Side-chain replacements in an antibody Fv directed at a MoaD family protein

The site on this MoaD family protein from Thermococcus sp. LS2 posed a problem of mixed chemistry. Nonpolar side chains on its strands and loops lay beside lysines, glutamates and exposed backbone, so a binder had to cover greasy surface while accommodating charges and hydrogen-bonding groups. All structures and binding outcomes described here were computed, and none was measured.

Target sequence: MKTVHLMYAGKVSEITGKLKEDIKIDDECTVYDLLKKLTMRYTPGFKKEVFDPEKAETMPDVIILINGSIVRDFNKKLNDGDFVSILQAVSGG

Starting Fv: VH: QVQLQESGPGLVKPSETLSLTCTVSGGSIDEFIWTWIRQPPGKGLEWIGYIDLFGITLYNPSLKSRVTISVDTSKSQFSLKLSSVTAADTAVYYCATSDFRDPLLSHALDVWGHGTTVTVSS VL: DIQMTQSPSSVSASVGDRVTITCRASQGIDSDLAWYQQKPGKAPKLLIYAASYLQSGVPSRFSGSGSGTDFTLTISSLQPEDFATYYCQQVYYAPPTFGQGTKVEIK

The two are predicted to dock like this:
Amino acid sequence: MKTVHLMYAGKVSEITGKLKEDIKIDDECTVYDLLKKLTMRYTPGFKKEVFDPEKAETMPDVIILINGSIVRDFNKKLNDGDFVSILQAVSGG
Amino acid sequence: QVQLQESGPGLVKPSETLSLTCTVSGGSIDEFIWTWIRQPPGKGLEWIGYIDLFGITLYNPSLKSRVTISVDTSKSQFSLKLSSVTAADTAVYYCATSDFRDPLLSHALDVWGHGTTVTVSS
Amino acid sequence: DIQMTQSPSSVSASVGDRVTITCRASQGIDSDLAWYQQKPGKAPKLLIYAASYLQSGVPSRFSGSGSGTDFTLTISSLQPEDFATYYCQQVYYAPPTFGQGTKVEIK
């Protein structure tokens, strides 16, 4: 079992109701698997505004960071102690 | 050491917009989370909202329709605007910072400004 | 919003006393709790973060404990400079919320 540290910003914090969250994951959990779990936990807002598990896509303005680096390949496995940031960039309009 | 100082008008008329600035020195404004807190006379602390290093904001739902927080990195300043004020908005206003990248510190506020009093009165 | 309920509302104590302040969250917040000290006319000062970690420069007579919903701030031997109001704050749920405060007064 691994633990990842989720950090939410702005609208994503409004959807989850939380500023942060620690989640236990199995050794084979990928970024996709984590995002799917969050989608099921925070239904329906997370699917609507953040991540569609059927398309395996985030909404266009959503950024996923792992340890400060942008992640675009959701098939990557997560490591114990990873900091996963989920944020929705707000461009000036 | 990061230092914060609030500034702005001490007296605001009802229905007008309260506008405050926090000036940041001793650090870079794009390295931290920048938070506004207020404290009505003789009462407890209320979190207003933040702006982060990406320009992303989060506001207290009780104030969201009236609040705007923004940053001017060229002046090392961030600001608070609160529209349509009433006597209930009379308070000491603080700016404060946290480094949310430290998982233990997170959103705890480790540096505070000195506070500026805003009175809403005719 | 998560309610943070502090007890007692005030405590009257003498220099050298052990003082205990409690803070209860209306839902579990893991260990994402901070304690602040505020003196009249001054900004709050961070004492404790993550329930039990002492902020740099804070005297070791201050300690924090707890997780979930029940948290405690302890001052092991009260000093004259410790007469102040103390606030807890949860930083787990949005929005972060403060307790209503506990005033520590000279007996």
């Amino acid at each position: 079992m691994k633990t990842v540290h989720l950090m939410y910003a702005g609208k994503v914090s409004e959807i989850t109701g939380k500023l942060k969250e620690d989640i236990k994951i199995d050794d084979e959990c990928t970024v996709y698997d984590l995002l799917k779990k969050l989608t099921m936990r925070y239904t329906p807002g997370f699917k609507k505004e953040v991540f569609d598990p059927e398309k395996a896509e985030t909404m266009p303005d959503v950024i996923i960071l792992i340890n400060g680096s942008i992640v675009r390949d959701f098939n990557k496995k997560l490591n114990d102690g990873d900091f996963v940031s989920i944020l929705q960039a707000v461009s000036g309009g | 050491q990061v230092q914060l100082q609030e500034s702005g008008p001490g007296l605001v008329k009802p229905s007008e917009t309260l506008s405050l600035t926090c000036t940041v020195s001793g650090g870079s404004i794009d390295e931290f989370i920048w938070t506004w807190i207020r404290q009505p006379p003789g009462k407890g602390l209320e979190w207003i909202g933040y702006i982060d290093l990406f320009g992303i904001t989060l506001y207290n739902p009780s104030l969201k329709s009236r609040v705007t927080i923004s940053v001017d990195t060229s002046k090392s300043q961030f600001s608070l605007k609160l529209s349509s004020v009433t006597a209930a908005d009379t308070a000491v206003y603080y700016c404060a910072t946290s480094d949310f990248r430290d998982p233990l510190l997170s959103h705890a506020l480790d540096v505070w400004g000195h506070g500026t009093t805003v009175t809403v009165s005719s | 919003d998560i309610q943070m309920t502090q007890s007692p509302s005030s405590v009257s104590a003498s220099v050298g006393d052990r003082v205990t302040i409690t803070c209860r969250a209306s839902q579990g917040i893991d260990s994402d709790l901070a304690w602040y000290q505020q003196k009249p006319g001054k900004a709050p000062k961070l004492l404790i973060y993550a329930a039990s970690y002492l902020q740099s420069g804070v005297p070791s007579r201050f300690s924090g404990s707890g997780s979930g919903t029940d948290f405690t701030l302890t001052i092991s031997s009260l000093q004259p400079e410790d007469f102040a109001t103390y606030y807890c704050q949860q930083v787990y749920y949005a929005p972060p919320t403060f307790g209503q405060g506990t005033k520590v007064e000279i007996k």

Residues were numbered sequentially along each chain, without an antibody numbering scheme. Binder residues are marked VH or VL.

In the starting model, CDR-H2 lay against target A9, G10, S13, E14, L87 and A89, and the framework residue VH K64 formed a salt bridge with target E14. CDR-L3 ran along target G17 to E21, while CDR-H3 reached target L19, K20 and F83. Each step made one replacement in the best design so far and was compared with that design.

Step 1. Variant VH H107F, assessed against the target, showed a large gain in predicted affinity. The histidine in CDR-H3 had rested on target L19, and the phenylalanine lay against both L19 and M7. Nearby, VH P103 gained contact with target H5, and VH S106 formed a backbone hydrogen bond to target K20. A larger, wholly nonpolar ring probably suited the methionine and leucine better than the polar imidazole, and may have helped to seat the loop. The replacement was carried forward.

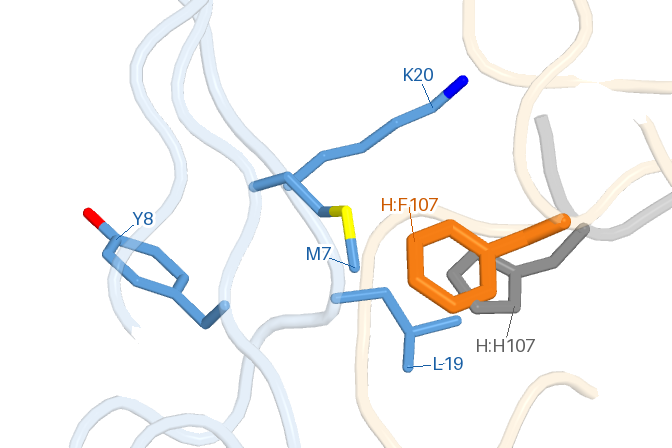
VH H107F near target M7, Y8, L19 and K20, with the old side chain in gray, the new one in orange and target residues in blue. These views use one predicted model apiece and draw its polar contacts as dashes; the text goes by what most predictions agree on, which may be fewer bonds.

Step 2. Per the model, VL A94N probably impaired recognition of the target. This CDR-L3 position kept its backbone-to-backbone hydrogen bond with target G17, but the asparagine lost the contact that alanine had made with target L19. A short side chain with its amide close to the backbone may have been a poor partner for the leucine. Alanine was retained.

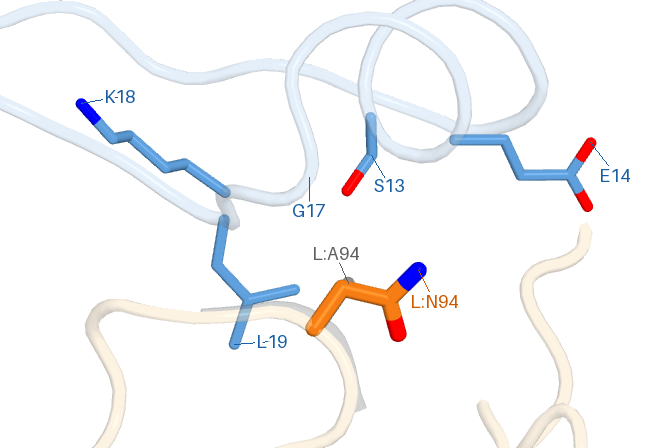
VL A94N near target G17, K18 and L19.

Step 3. VH I56M likely made the Fv a much looser binder than the best design so far. The isoleucine in CDR-H2 had covered target A9, L87, Q88 and A89. Methionine kept Q88 and A89 and reached V90, but left A9 and L87. New contacts of VH F100 with target L87 and VH S106 with target M7 did not compensate. Both side chains are hydrophobic, so shape was the probable cause, with the compact, branched isoleucine fitting better than a long, flexible chain. Isoleucine was retained.

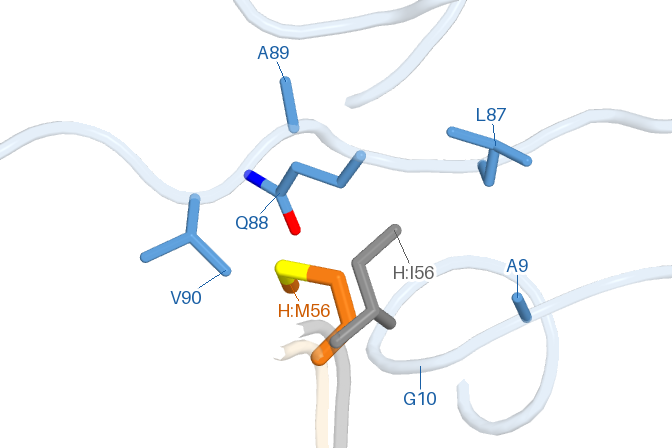
VH I56M near target A9, L87, Q88, A89 and V90.

Step 4. Carrying VH F107L, the Fv was predicted to be a much weaker binder than the best design so far. Leucine still met target L19 but no longer reached M7. VH F100 also lost target M7, VH P103 lost target H5, and the backbone hydrogen bond from VH S106 to target K20 disappeared. Hydrophobicity alone thus seemed insufficient, and the breadth of the phenyl ring may have supported the neighboring CDR-H3 contacts. The replacement was discarded.

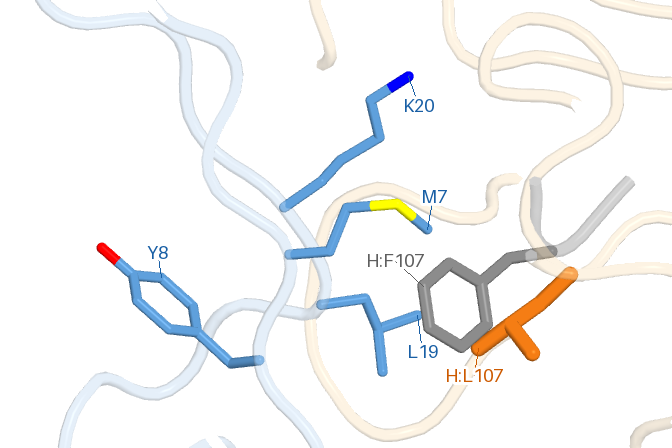
VH F107L near target M7, L19 and K20.

Step 5. With VH F107S introduced, the computed affinity for the target fell sharply. Serine gave up both target M7 and L19 and only grazed K20. VH P103 again lost target H5, and VL Y92 lost a hydrogen bond to target K18. A small hydroxyl side chain presumably left the nonpolar patch uncovered. Of the four residues examined here, only phenylalanine spanned M7 and L19, and it was kept.

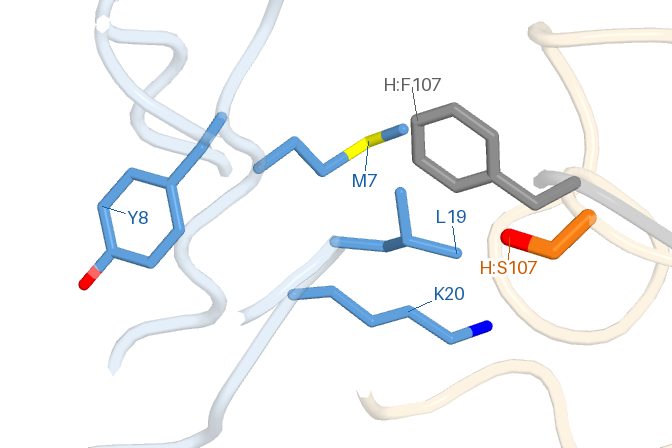
VH F107S near target M7, L19 and K20.

Step 6. According to the structural model, VH L58P greatly decreased binding to the target. The leucine in CDR-H2 had lain against target G10, S13 and E14. The variant could not be placed reliably on the target, so its contacts were unknown. Proline lacks a backbone NH and restricts the main chain, and it may have distorted this segment as well as removing the leucine's nonpolar surface. Leucine was retained.

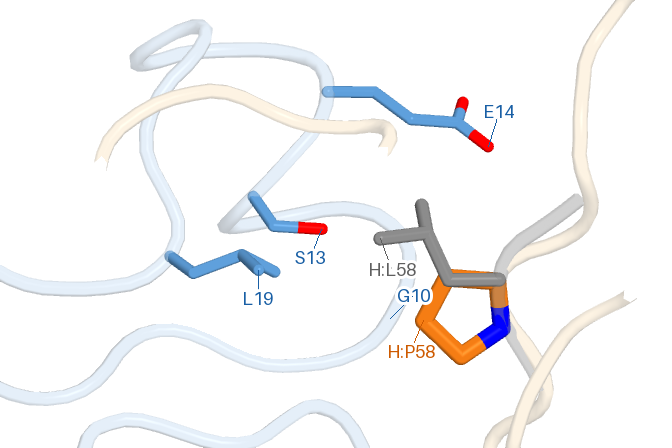
VH L58P near target G10, S13, E14 and L19.

Step 7. Variant VH D110E showed a gain in predicted affinity. Neither the aspartate nor the glutamate, near the end of CDR-H3, made a stable contact with the target. The replacement preserved the negative charge and added one methylene group. An indirect effect on the loop was possible, but the contacts did not explain the result. The variant became the best design so far.

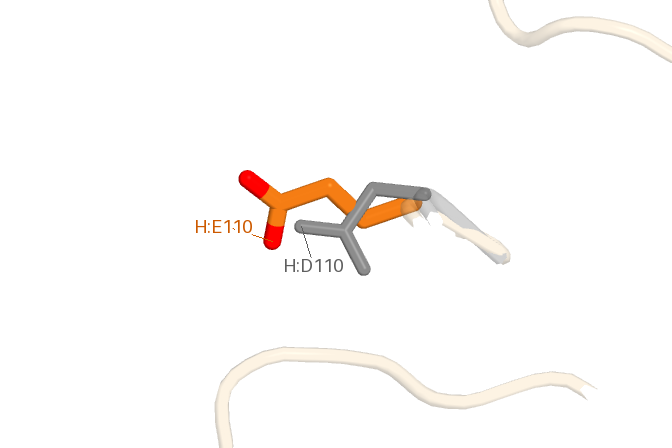
VH D110E, with no target residue close enough to be drawn.

Step 8. Per the model, VL A94Q probably left recognition of the target intact. Glutamine preserved the backbone hydrogen bond with target G17 and the contact with L19, and also rested against G17. Compared with the asparagine of step 2, its extra methylene may have offered nonpolar surface to the leucine while holding the amide farther out. Across the three residues, the outcome tracked whether L19 was contacted. With no advantage from glutamine, alanine stayed.

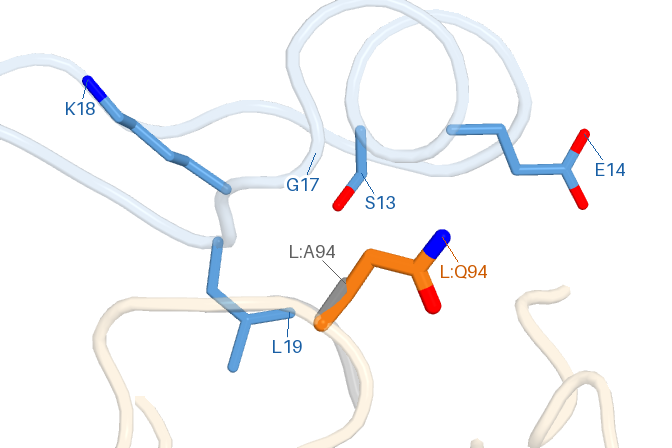
VL A94Q near target G17, K18 and L19.

Step 9. VH S106R likely made the Fv a far looser binder than the best design so far. The backbone hydrogen bond from this CDR-H3 position to target K20 persisted, the arginine added contacts with target M7 and F83, and VH F107 gained contact with target K20. These additions did not account for the loss. One possibility was that a bulky cation was costly to bury against nonpolar residues and close to a lysine. Serine was retained.

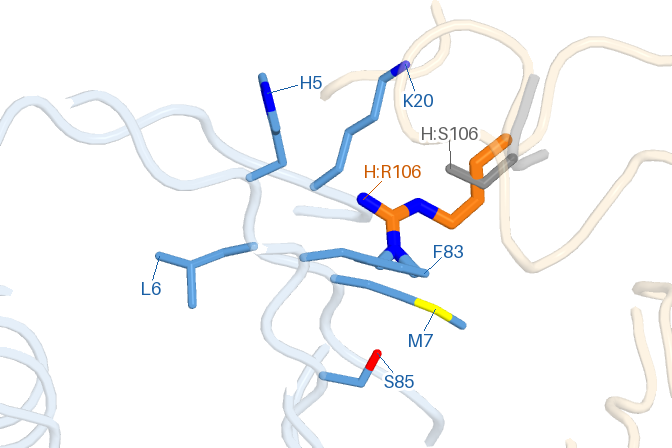
VH S106R near target H5, M7, K20 and F83.

Step 10. Carrying VH F100L, the Fv was predicted to be a weaker binder than the best design so far. Both residues at this CDR-H3 position lay against target M7, so no change of partner explained the difference. Aromatic rings often pair favorably with methionine, and the flat phenyl face may have covered it better than leucine did. The replacement was not kept.

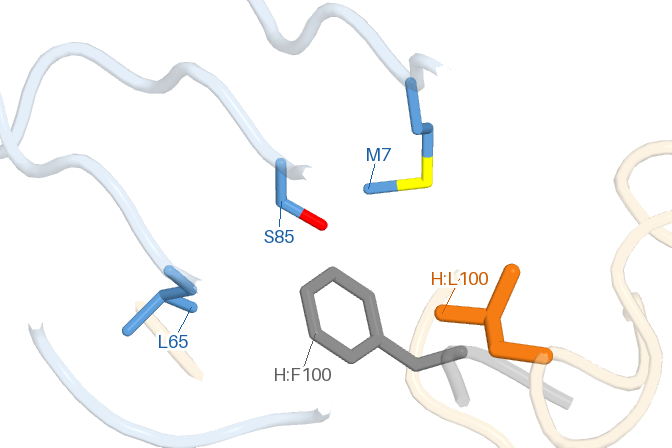
VH F100L near target M7, L65 and S85.

Step 11. With VH R101F introduced, the computed affinity for the target rose. The arginine in CDR-H3 had only brushed target F83, whereas the phenylalanine settled against target G68. Glycine has no side chain and leaves its backbone accessible to a flat ring. The gain could have come from this contact, from removal of a charge that had no partner on the target, or from both. The replacement was carried forward.

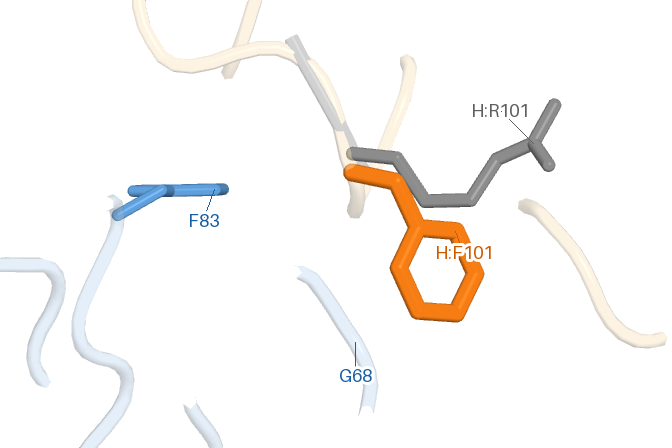
VH R101F near target G68 and F83.

Step 12. According to the structural model, VL D32N left binding to the target essentially unaffected. The aspartate in CDR-L1 had both lain against target K20 and formed a salt bridge with it. Asparagine kept the contact without the charge pairing. Elsewhere, VH F107 gained contact with target K20, and VL Y92 lost its hydrogen bond to target K18. The salt bridge appeared to contribute little, perhaps because the cost of desolvating the charges offset their attraction. Aspartate stayed.

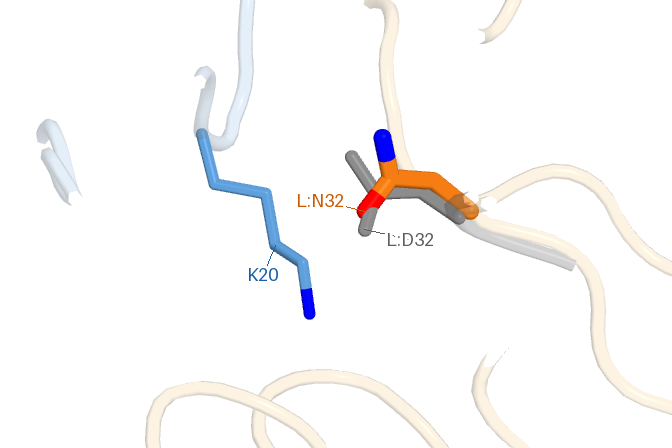
VL D32N near target K20.

Step 13. Variant VL P96L showed a loss in predicted affinity. Proline and leucine both contacted target L19, so the contacts gave no direct explanation. The proline ring may have held CDR-L3 in a shape suited to pairing with the target backbone, or the larger leucine may have crowded the space around L19. Proline was retained.

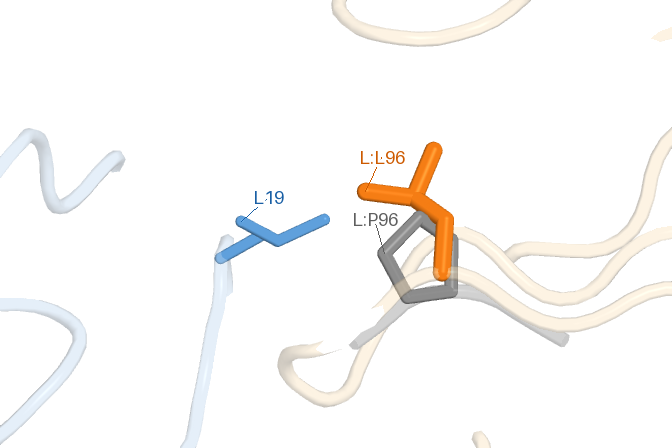
VL P96L near target L19.

Step 14. Per the model, VH F101Y probably left recognition of the target much as it was. Tyrosine rested on target G68 as phenylalanine had, and its hydroxyl found no hydrogen-bonding partner on the target. This agreed with step 11 in suggesting that an uncharged aromatic ring suited the position, with or without a polar tip. Phenylalanine remained in place.

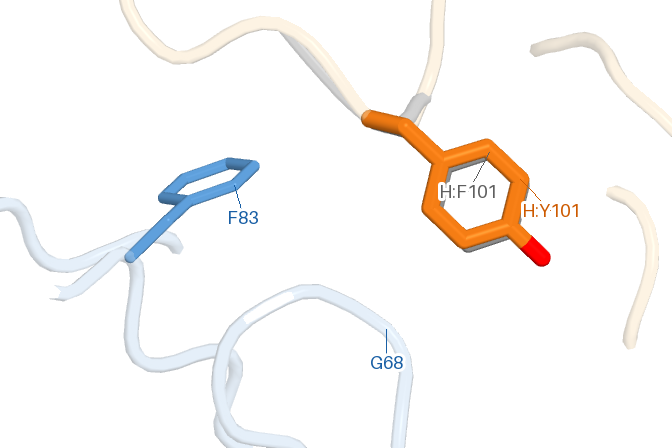
VH F101Y near target G68 and F83.

Step 15. VL D32G likely made the Fv neither a tighter nor a looser binder than the best design so far. Glycine gave up both the salt bridge and the packing with target K20, and made no stable target contact. Together with step 12, this implied that neither the charge nor the bulk of this side chain mattered much in the predictions. The replacement offered no gain and was not adopted.

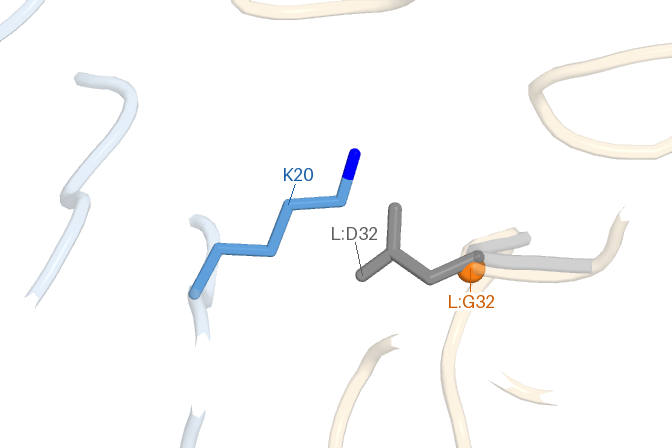
VL D32G near target K20.

Step 16. Carrying VH F100Y, the Fv was predicted to be a weaker binder than the best design so far. Phenylalanine had by then come to lie against target M7 and L65. Tyrosine kept M7, exchanged L65 for F83 and formed a hydrogen bond to target S85. VH F101 gained target F83, but VH I56 lost target Q88 and VL Y92 lost its packing against target K20. Accommodating the hydroxyl may have shifted the ring and its surroundings at a cost that the hydrogen bond did not repay. Phenylalanine was retained.

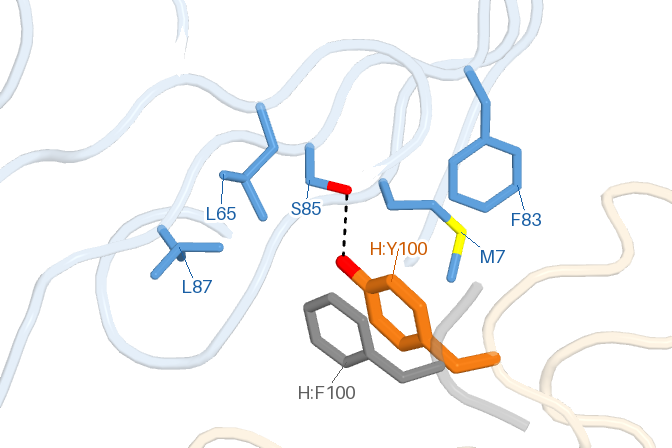
VH F100Y near target M7, L65, F83, S85 and L87.

The best design overall was that of step 11, which combined VH H107F, D110E and R101F with an unchanged VL. It was predicted to bind far better than the starting Fv, and its interface was modelled with confidence.

Final Fv: VH: QVQLQESGPGLVKPSETLSLTCTVSGGSIDEFIWTWIRQPPGKGLEWIGYIDLFGITLYNPSLKSRVTISVDTSKSQFSLKLSSVTAADTAVYYCATSDFFDPLLSFALEVWGHGTTVTVSS VL: DIQMTQSPSSVSASVGDRVTITCRASQGIDSDLAWYQQKPGKAPKLLIYAASYLQSGVPSRFSGSGSGTDFTLTISSLQPEDFATYYCQQVYYAPPTFGQGTKVEIK

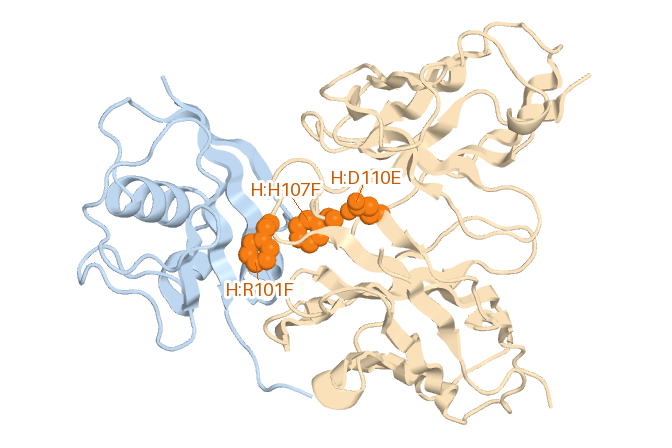
The final complex, with the target in pale blue, the binder in pale orange and the side chains that differ from the start as orange spheres.

Taken together, the predictions favored nonpolar side chains of well-matched shape. They preferred phenylalanine at VH 107, spanning target M7 and L19, and at VH 100, against target M7 and L65. VH 101 accepted phenylalanine or tyrosine over target G68. In CDR-H2, the branched VH I56 was favored against target A9 and L87 to A89, and VH L58 beside target S13 and E14. In CDR-L3, the predictions favored VL P96, with alanine or glutamine at VL 94 to maintain contact with target L19. They also preferred serine to arginine at VH 106 and, for reasons the contacts did not reveal, glutamate to aspartate at VH 110.

The final model also included backbone hydrogen bonds from VL A94, VL Y92 and VH P103 to target G17, L19 and K20, respectively. VH Y50, VH F54, VH K64 and VL Y93 made further contacts, but none of these supporting roles was tested by itself. The salt bridge from VL D32 to target K20 appeared dispensable. The predictions argued against smaller or polar residues at VH 107, leucine or tyrosine at VH 100, methionine at VH 56, proline at VH 58, a bulky cation at VH 106, asparagine at VL 94 and leucine at VL 96. An added contact or hydrogen bond was not by itself a sign of better predicted binding.